# Side-chain replacements in a minibinder against a Rhodospirillaceae HPt domain-containing protein

Target, an HPt domain-containing protein from a Rhodospirillaceae bacterium: MASEPGPAIDLDHLGIYTQGNRDLELELLTMFLPNAQGYVDAMAEQAEVVHDSEAWWMSAHSLKGVSLGVGAGQLAELAEAAELLRDGAAHRRQEQIAALRSALERVRRFVAELG

Starting design, an 80-residue minibinder: SDEEFYAELLEIAFEQLAVYMDLKATGNPDALEELNAVNEKYLALLEEYGPSSDKRIQEAIYAIDFLYFTIKDKILEALQ

Co-folded model of the target and the binder:
């Protein structure tokens, strides 16, 4: 990718809601991670079956929403791209899962270093 | 206006987080009722202002939805 990725979590965005309370930020991010992981895992299970395109879209849409909510910009962009792949080629969905997993790992490392 | 809508959405998120912090600090047995009351205010705001293409408003709505379900799950866990 030519563009540099933004931070794994936009703390200026999240800070709007937490008003800089770091303990609250860590708690919200700790609740976010298993939800986000669950959506990615669900998409990985559905990538092989054409009949699950609605389930694929719903998981991607949900991941986009929670990612935008906590300020996970890269995850949100990748989830939006995943929504567009609901009827696309299986290898593109597989590539998207790999990208989503990499981005989620960036967030996980960010949260580990914050706490 | 979009500015007024955004400001009111931020207040919703602050109220949701206040419910969560009170639950953690005191074990507030009324936490679910309080969260539901905040959610009713939120839904009324969405009806009053309608859809918006403002990015800050869209992001605030995503945050509020995330907080609602996450805090509700925490409240339900505390009831076990």

The site was a largely helical surface, which the binder covered with its helices 1 and 3. Helix 1 lay along target Ile16, Tyr17, Gln19, Leu24, Glu27 and Leu28. Helix 3 shared target Tyr17 and Leu28 and extended over Met31, Phe32 and the stretch from Gly65 to Val70. All structures and all effects on binding were computed rather than measured.

## 1. Glu59Asp

With Glu59Asp, the binder's predicted hold on the target tightened greatly. The glutamate, on helix 3, had only grazed target His13, Tyr17, Leu68 and Gly69, and the aspartate grazed just the first two. A shorter side chain may have accommodated the same charge more easily at the edge of the site, but these faint contacts did not explain so large a gain. The variant became the running best.

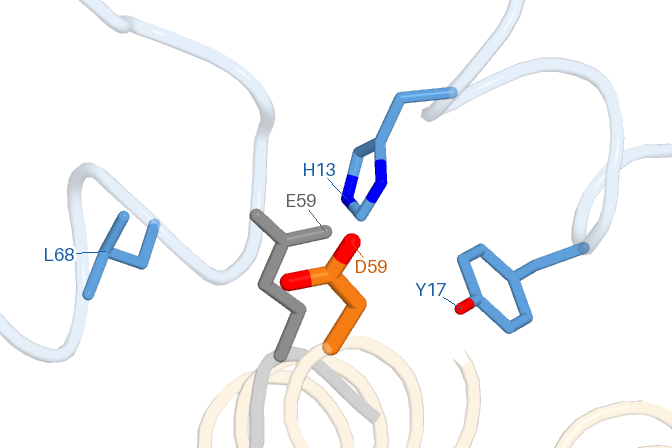
Glu59Asp, with the old side chain in gray, the new one in orange, and target His13, Tyr17 and Leu68 in blue. Throughout, dashed lines are the polar contacts of just the one model drawn; the text counts only contacts that most of the models share.

## 2. Phe14His

After Phe14His, the complex was predicted to remain about as stable as before. Both rings, on helix 1, rested against target Tyr17 and Gln19. Histidine added a hydrogen bond to the backbone of target Ile16, and binder Leu17 picked up target Thr18. The cost of taking a polar ring out of water may have offset these additions. Phe14 was retained.

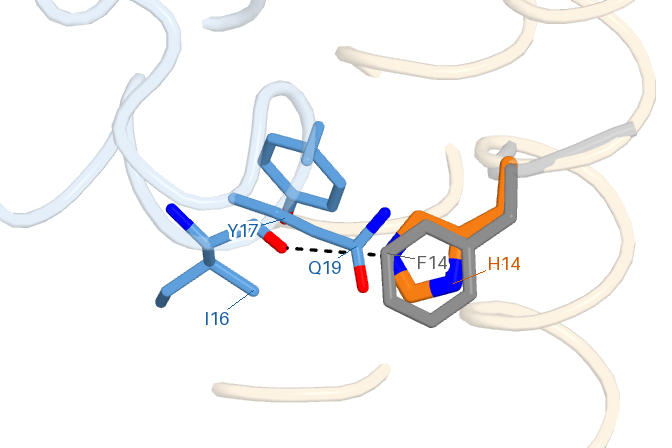
Phe14His beside target Ile16, Tyr17 and Gln19.

## 3. Thr70Val

According to the structural model, Thr70Val increased binding to the target. This helix 3 position lay against target Met31 before and after, while neighboring binder Phe69 gained contact with target Asn35. Valine keeps the branched shape of threonine but has a methyl in place of the hydroxyl, which probably suited the nonpolar methionine better. The replacement was carried forward.

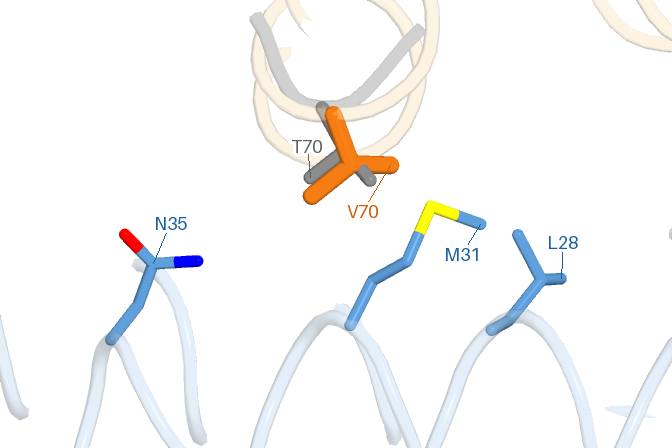
Thr70Val with target Leu28, Met31 and Asn35.

## 4. Tyr62Leu

The predicted effect of Tyr62Leu on binding was strongly unfavorable. The helix 3 tyrosine had covered target Gly65 and Leu68, whereas leucine reached only Leu68. Glycine leaves the backbone of a helix exposed, and a flat ring probably fitted that patch in a way that a shorter, branched side chain could not. Tyr62 stayed.

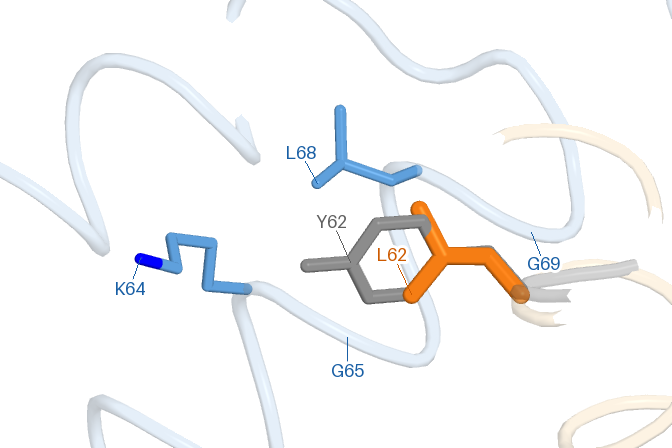
Tyr62Leu with target Lys64, Gly65, Leu68 and Gly69.

## 5. Leu17Val, Tyr20Phe and Arg56Gln

With Leu17Val, Tyr20Phe and Arg56Gln, the modelled hold on the target was essentially unchanged. On helix 1, Val17 kept target Leu24 but exchanged Tyr17 and Leu28 for Thr18. Phe20, lacking the hydroxyl, lost the hydrogen bond to target Glu27 and lay against Asp23 and Leu24. On helix 3, Gln56 brushed target Tyr17, where arginine had made no lasting contact.

Elsewhere, binder Asp59, Ala60 and Phe66 gained contacts, while binder Phe14 left target Tyr17 and binder Lys24 lost its salt bridge to target Glu27. Gains and losses apparently balanced, and the running best stood.

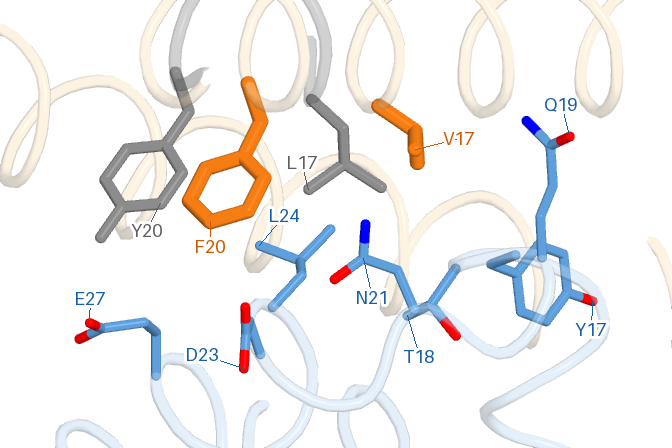
Leu17Val and Tyr20Phe with target residues including Tyr17, Thr18, Asp23, Leu24 and Glu27.

## 6. Leu17Met, Met21Ile and Tyr62Lys

Owing to Leu17Met, Met21Ile and Tyr62Lys, the complex was predicted to weaken sharply. In the running best, binder Leu17 met target Tyr17, Leu24 and Leu28, and binder Met21 skimmed Leu24. The variant could not be placed reliably, so its contacts were unknown. Loss of the ring over target Gly65 was a plausible cause, given variant 4, but the helix 1 replacements could also have contributed. None was kept.

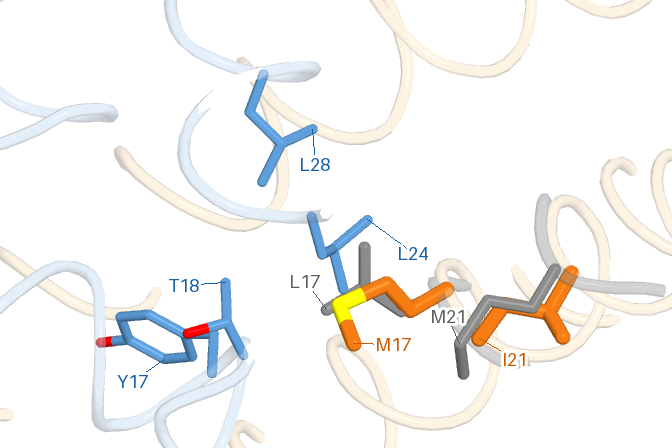
Leu17Met and Met21Ile, laid onto the earlier design's pose, with target Tyr17, Thr18, Leu24 and Leu28.

## 7. Ala13Phe, Ala63Met and Phe69Leu

According to the model, Ala13Phe, Ala63Met and Phe69Leu together greatly decreased binding. The two alanines had met target Tyr17 from helices 1 and 3. Their larger successors still did, and Met63 also reached target Gly69 and Val70. Leu69 gave up target Asn35 and only grazed Tyr39.

Although binder Asp59 and Phe66 gained contacts, binder Phe14 and Leu17 both lost target Tyr17, and Leu17 also lost Leu28. Added bulk around the tyrosine may have displaced helix 1, though no replacement was tested alone. The variant was dropped.

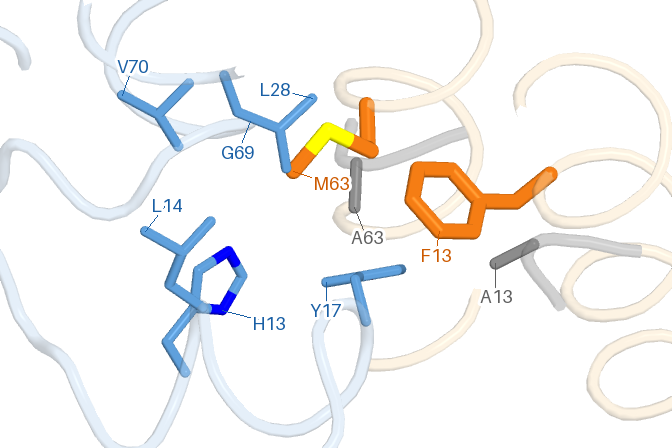
Ala63Met and Ala13Phe with target residues including Tyr17, Leu28, Gly69 and Val70.

## 8. Leu17Val, Tyr20Phe and Leu67Met

The computed effect of Leu17Val, Tyr20Phe and Leu67Met on binding was favorable. On helix 3, Leu67 had touched only target Leu28, whereas the longer, flexible methionine spanned Leu28 and Tyr17. Binder Val17 withdrew to target Thr18, and Phe20 lay across Asp23, Leu24 and Glu27 without the former hydrogen bond. The surrounding shifts of variant 5 recurred, including loss of the salt bridge from binder Lys24.

Methionine may have filled the space that the smaller valine vacated. The comparison with variant 5 pointed to Leu67Met without isolating it, because that variant also carried Arg56Gln. All three replacements entered the running best.

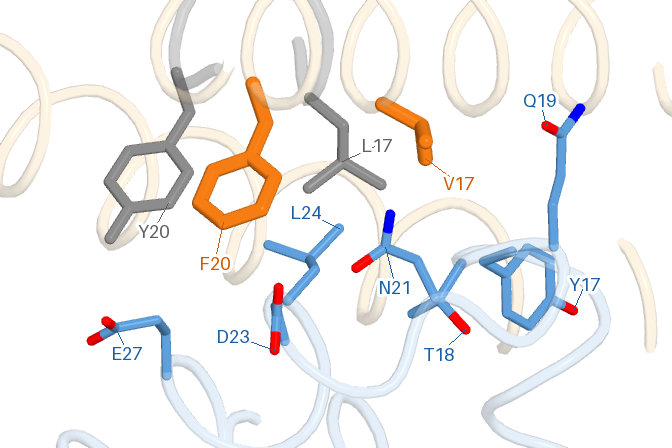
Tyr20Phe and Leu17Val with target residues including Thr18, Asp23, Leu24 and Glu27.

## 9. Phe20Gln, Phe66Trp and Val70Ile

With Phe20Gln, Phe66Trp and Val70Ile, the predicted hold loosened severely, and no dependable arrangement of the complex emerged. Binder Phe66 had nestled among target Leu28, Met31, Phe32, Val66 and Val70, while the binder's own Val70 met target Glu27, Leu28 and Met31. Enlarging both may have overfilled this mostly hydrophobic region, and glutamine removed the ring over target Leu24. These effects could not be separated, and the variant was set aside.

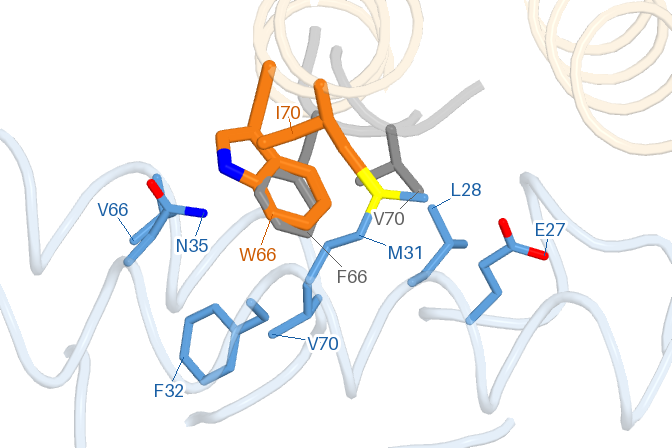
Phe66Trp and Val70Ile with target residues including Leu28, Met31, Phe32, Val66 and Val70.

## 10. Ala13Val, Phe14Leu and Phe69Tyr

Owing to Ala13Val, Phe14Leu and Phe69Tyr, the modelled complex weakened greatly. The three positions kept their respective target partners, Tyr17, Gln19 and Met31, and Tyr69 added a hydrogen bond to target Asn35. The backbone of binder Ala60 formed another to target Tyr17, and binder Val17 reached Gln19. However, binder Leu10 lost target Tyr17 and binder Ile71 lost target Leu24. As in variant 7, crowding at binder position 13 was possible but unproven. The running best was unchanged.

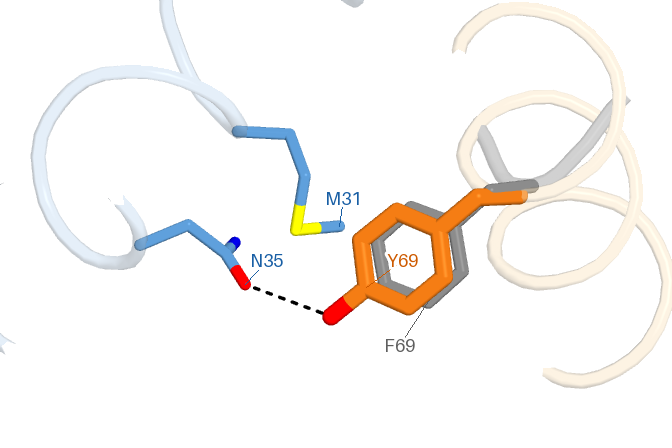
Phe69Tyr with target Met31 and Asn35.

## 11. Lys74Ile

According to the structural model, Lys74Ile left binding roughly unaffected. The helix 3 lysine had leaned on target Glu27 and formed a salt bridge with it, and isoleucine preserved the contact without the charge. The bridge therefore seemed dispensable, as ion pairs exposed to water often are. Lys74 remained.

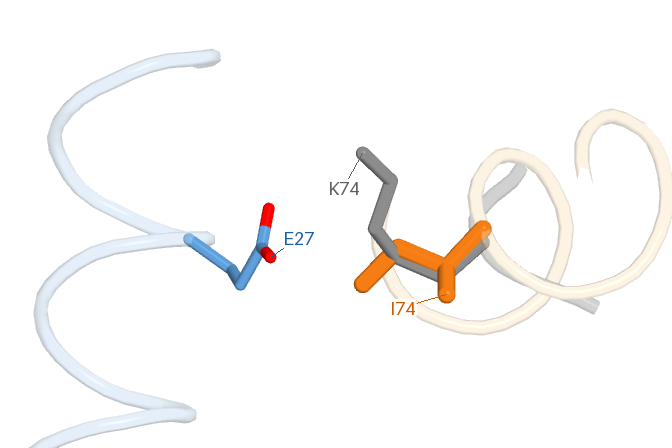
Lys74Ile beside target Glu27.

## 12. Phe14Ile, Tyr62Gln and Lys74Tyr

The predicted effect of Phe14Ile, Tyr62Gln and Lys74Tyr was highly unfavorable. The original residues had contacted target Gln19, the Gly65 and Leu68 patch, and Glu27, respectively, but the variant's position was too uncertain to assign new contacts. The result again fitted a need for the ring at binder position 62, without excluding harm from the other two replacements. None was adopted.

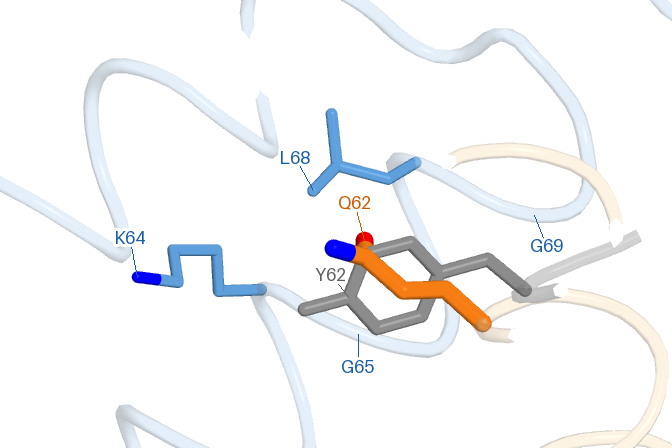
Tyr62Gln with target Lys64, Gly65, Leu68 and Gly69.

## 13. Phe14Leu

With Phe14Leu alone, the computed hold on the target stayed about the same. Leucine rested on target Gln19 as phenylalanine had, so this position did not appear to need an aromatic ring. The loss in variant 10 thus probably arose from Ala13Val, Phe69Tyr or the combination of replacements. The running best kept Phe14.

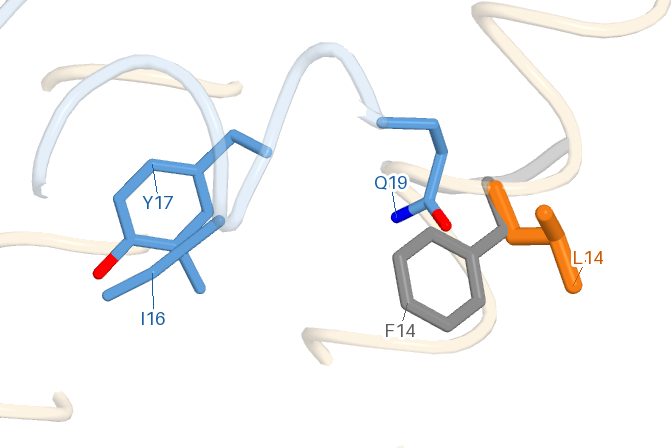
Phe14Leu with target Ile16, Tyr17 and Gln19.

## 14. Ala60Leu, Tyr62Met and Val70Leu

Owing to Ala60Leu, Tyr62Met and Val70Leu, all on helix 3, the complex was expected to be far weaker. The model gave no trustworthy placement, leaving only the earlier contacts as a guide. Leucine may have been too large for the alanine's place against target Tyr17, or poorly shaped for the valine's place against target Leu28 and Met31. The ring over target Gly65 was also gone. Any of these could have mattered, and the variant was discarded.

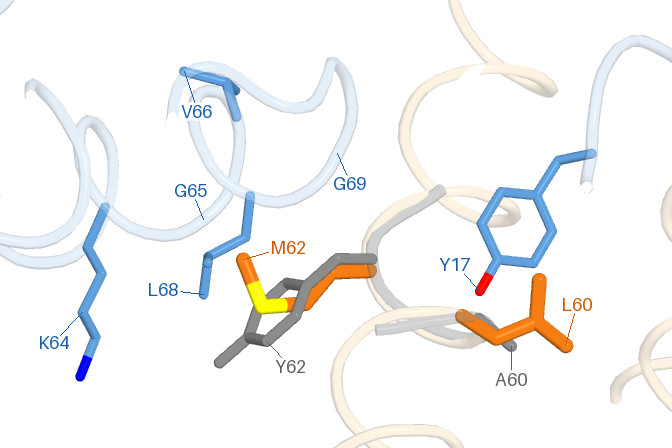
Tyr62Met and Ala60Leu, laid onto the earlier design's pose, with target residues including Tyr17, Gly65 and Leu68.

## 15. Lys74Glu

According to the model, Lys74Glu decreased binding drastically. The replacement put a negative charge where lysine had paired with target Glu27. The new geometry could not be established, but repulsion between the carboxylates would explain why neutral isoleucine was tolerated here and glutamate was not. Lysine was retained.

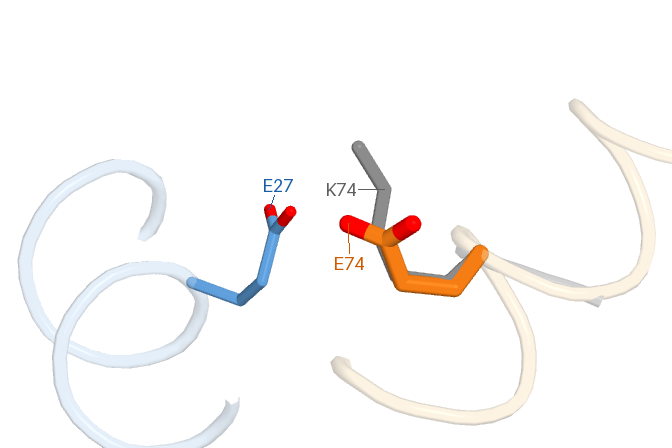
Lys74Glu, laid onto the earlier design's pose, beside target Glu27.

## 16. Leu10Asn

The computed effect of Leu10Asn on binding was unfavorable. The helix 1 leucine had pressed against target Tyr17, whereas asparagine made only glancing contact with Ile16 and Tyr17. The polar amide was probably a poorer cover for these largely nonpolar side chains. Leu10 stayed.

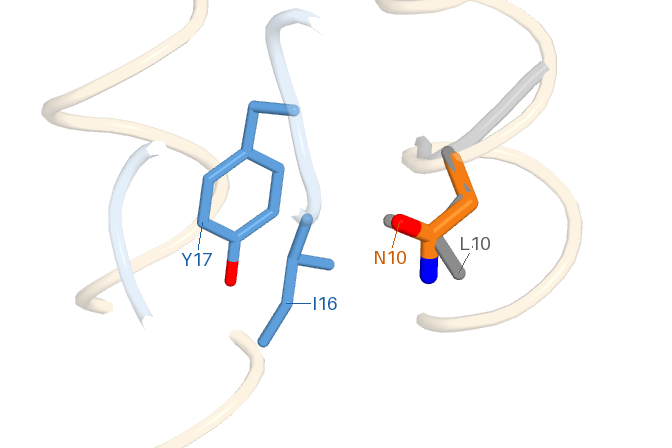
Leu10Asn with target Ile16 and Tyr17.

## 17. Phe20Ile, Val70Leu and Asp73Trp

With Phe20Ile, Val70Leu and Asp73Trp, the predicted hold loosened greatly, and the binder's position on the target was unresolved. Isoleucine removed the ring that had spanned target Asp23, Leu24 and Glu27. Binder Val70 and Asp73 had both touched target Met31 from helix 3, so enlarging them together may have crowded it. No single replacement could be blamed, and none was carried forward.

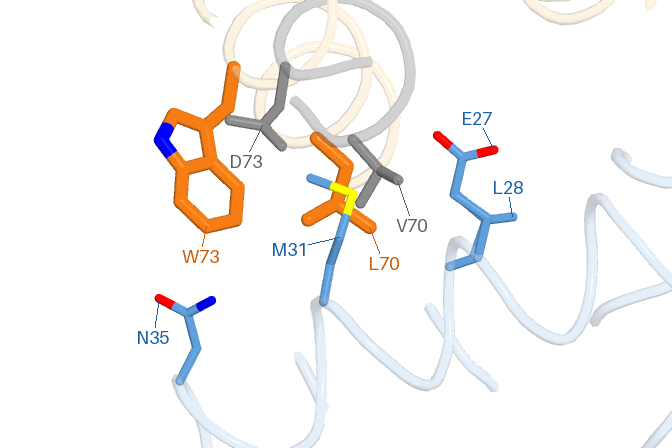
Val70Leu and Asp73Trp with target Glu27, Leu28, Met31 and Asn35.

## 18. Val70Asp

Owing to Val70Asp, the complex was predicted to weaken severely. Valine had sat against target Glu27, Leu28 and Met31, and no reliable structure showed where aspartate would lie. In the same place, its charge would be partly buried by nonpolar side chains and close to another acid, a likely double penalty. Valine was kept.

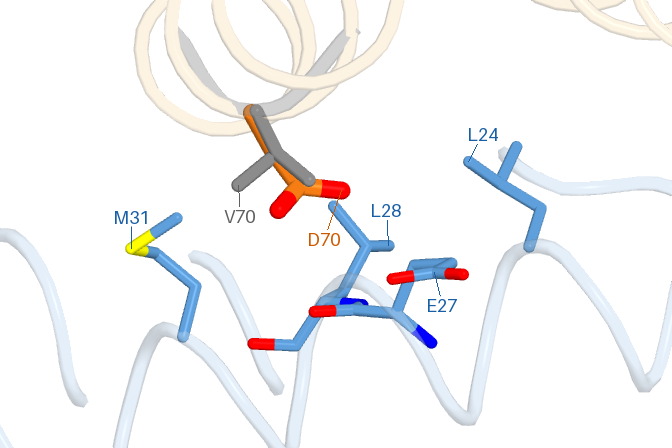
Val70Asp, laid onto the earlier design's pose, with target Leu24, Glu27, Leu28 and Met31.

## The final design

Variant 8 was the best overall. It carried Leu17Val, Tyr20Phe, Glu59Asp, Leu67Met and Thr70Val, had a confidently modelled interface, and was predicted to bind far better than the starting design.

Final sequence: SDEEFYAELLEIAFEQVAVFMDLKATGNPDALEELNAVNEKYLALLEEYGPSSDKRIQDAIYAIDFMYFVIKDKILEALQ

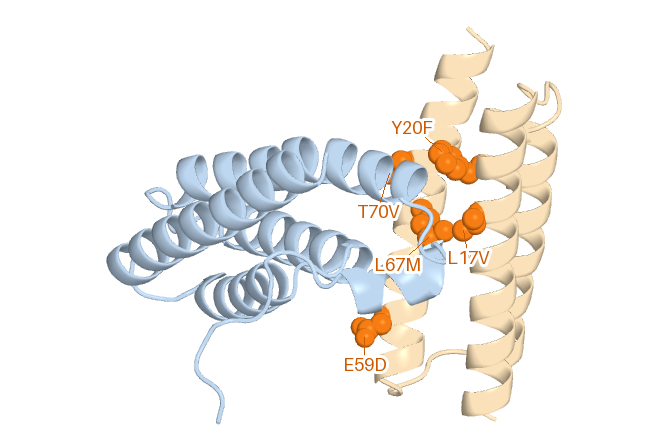
The whole final complex, with the target in pale blue, the binder in pale orange and the side chains that differ from the start as orange spheres.

## What the target wants from a binder

The predictions favored a closely fitted, mostly nonpolar face. On helix 3, this meant the Tyr62 ring over target Gly65 and Leu68, Phe66 in the hydrophobic patch around target Phe32, and a compact valine at position 70 against target Leu28 and Met31. Target Tyr17 was enclosed by binder Leu10 and Met67 and by small alanines at positions 13, 60 and 63. On helix 1, Val17 and Phe20 were favored in combination with Met67. At the edge near target His13, aspartate was strongly preferred to glutamate at binder position 59, whereas binder position 14 accepted phenylalanine, histidine or leucine.

Single replacements argued against losing the ring at binder position 62, placing a polar amide at 10, or putting an acid at 70 or 74 near target Glu27. Combined replacements suggested, less firmly, avoiding extra bulk at binder positions 13, 60, 63, 66 and 70. Overall, the predictions rewarded well-sized hydrophobic side chains more than added hydrogen bonds or retained salt bridges.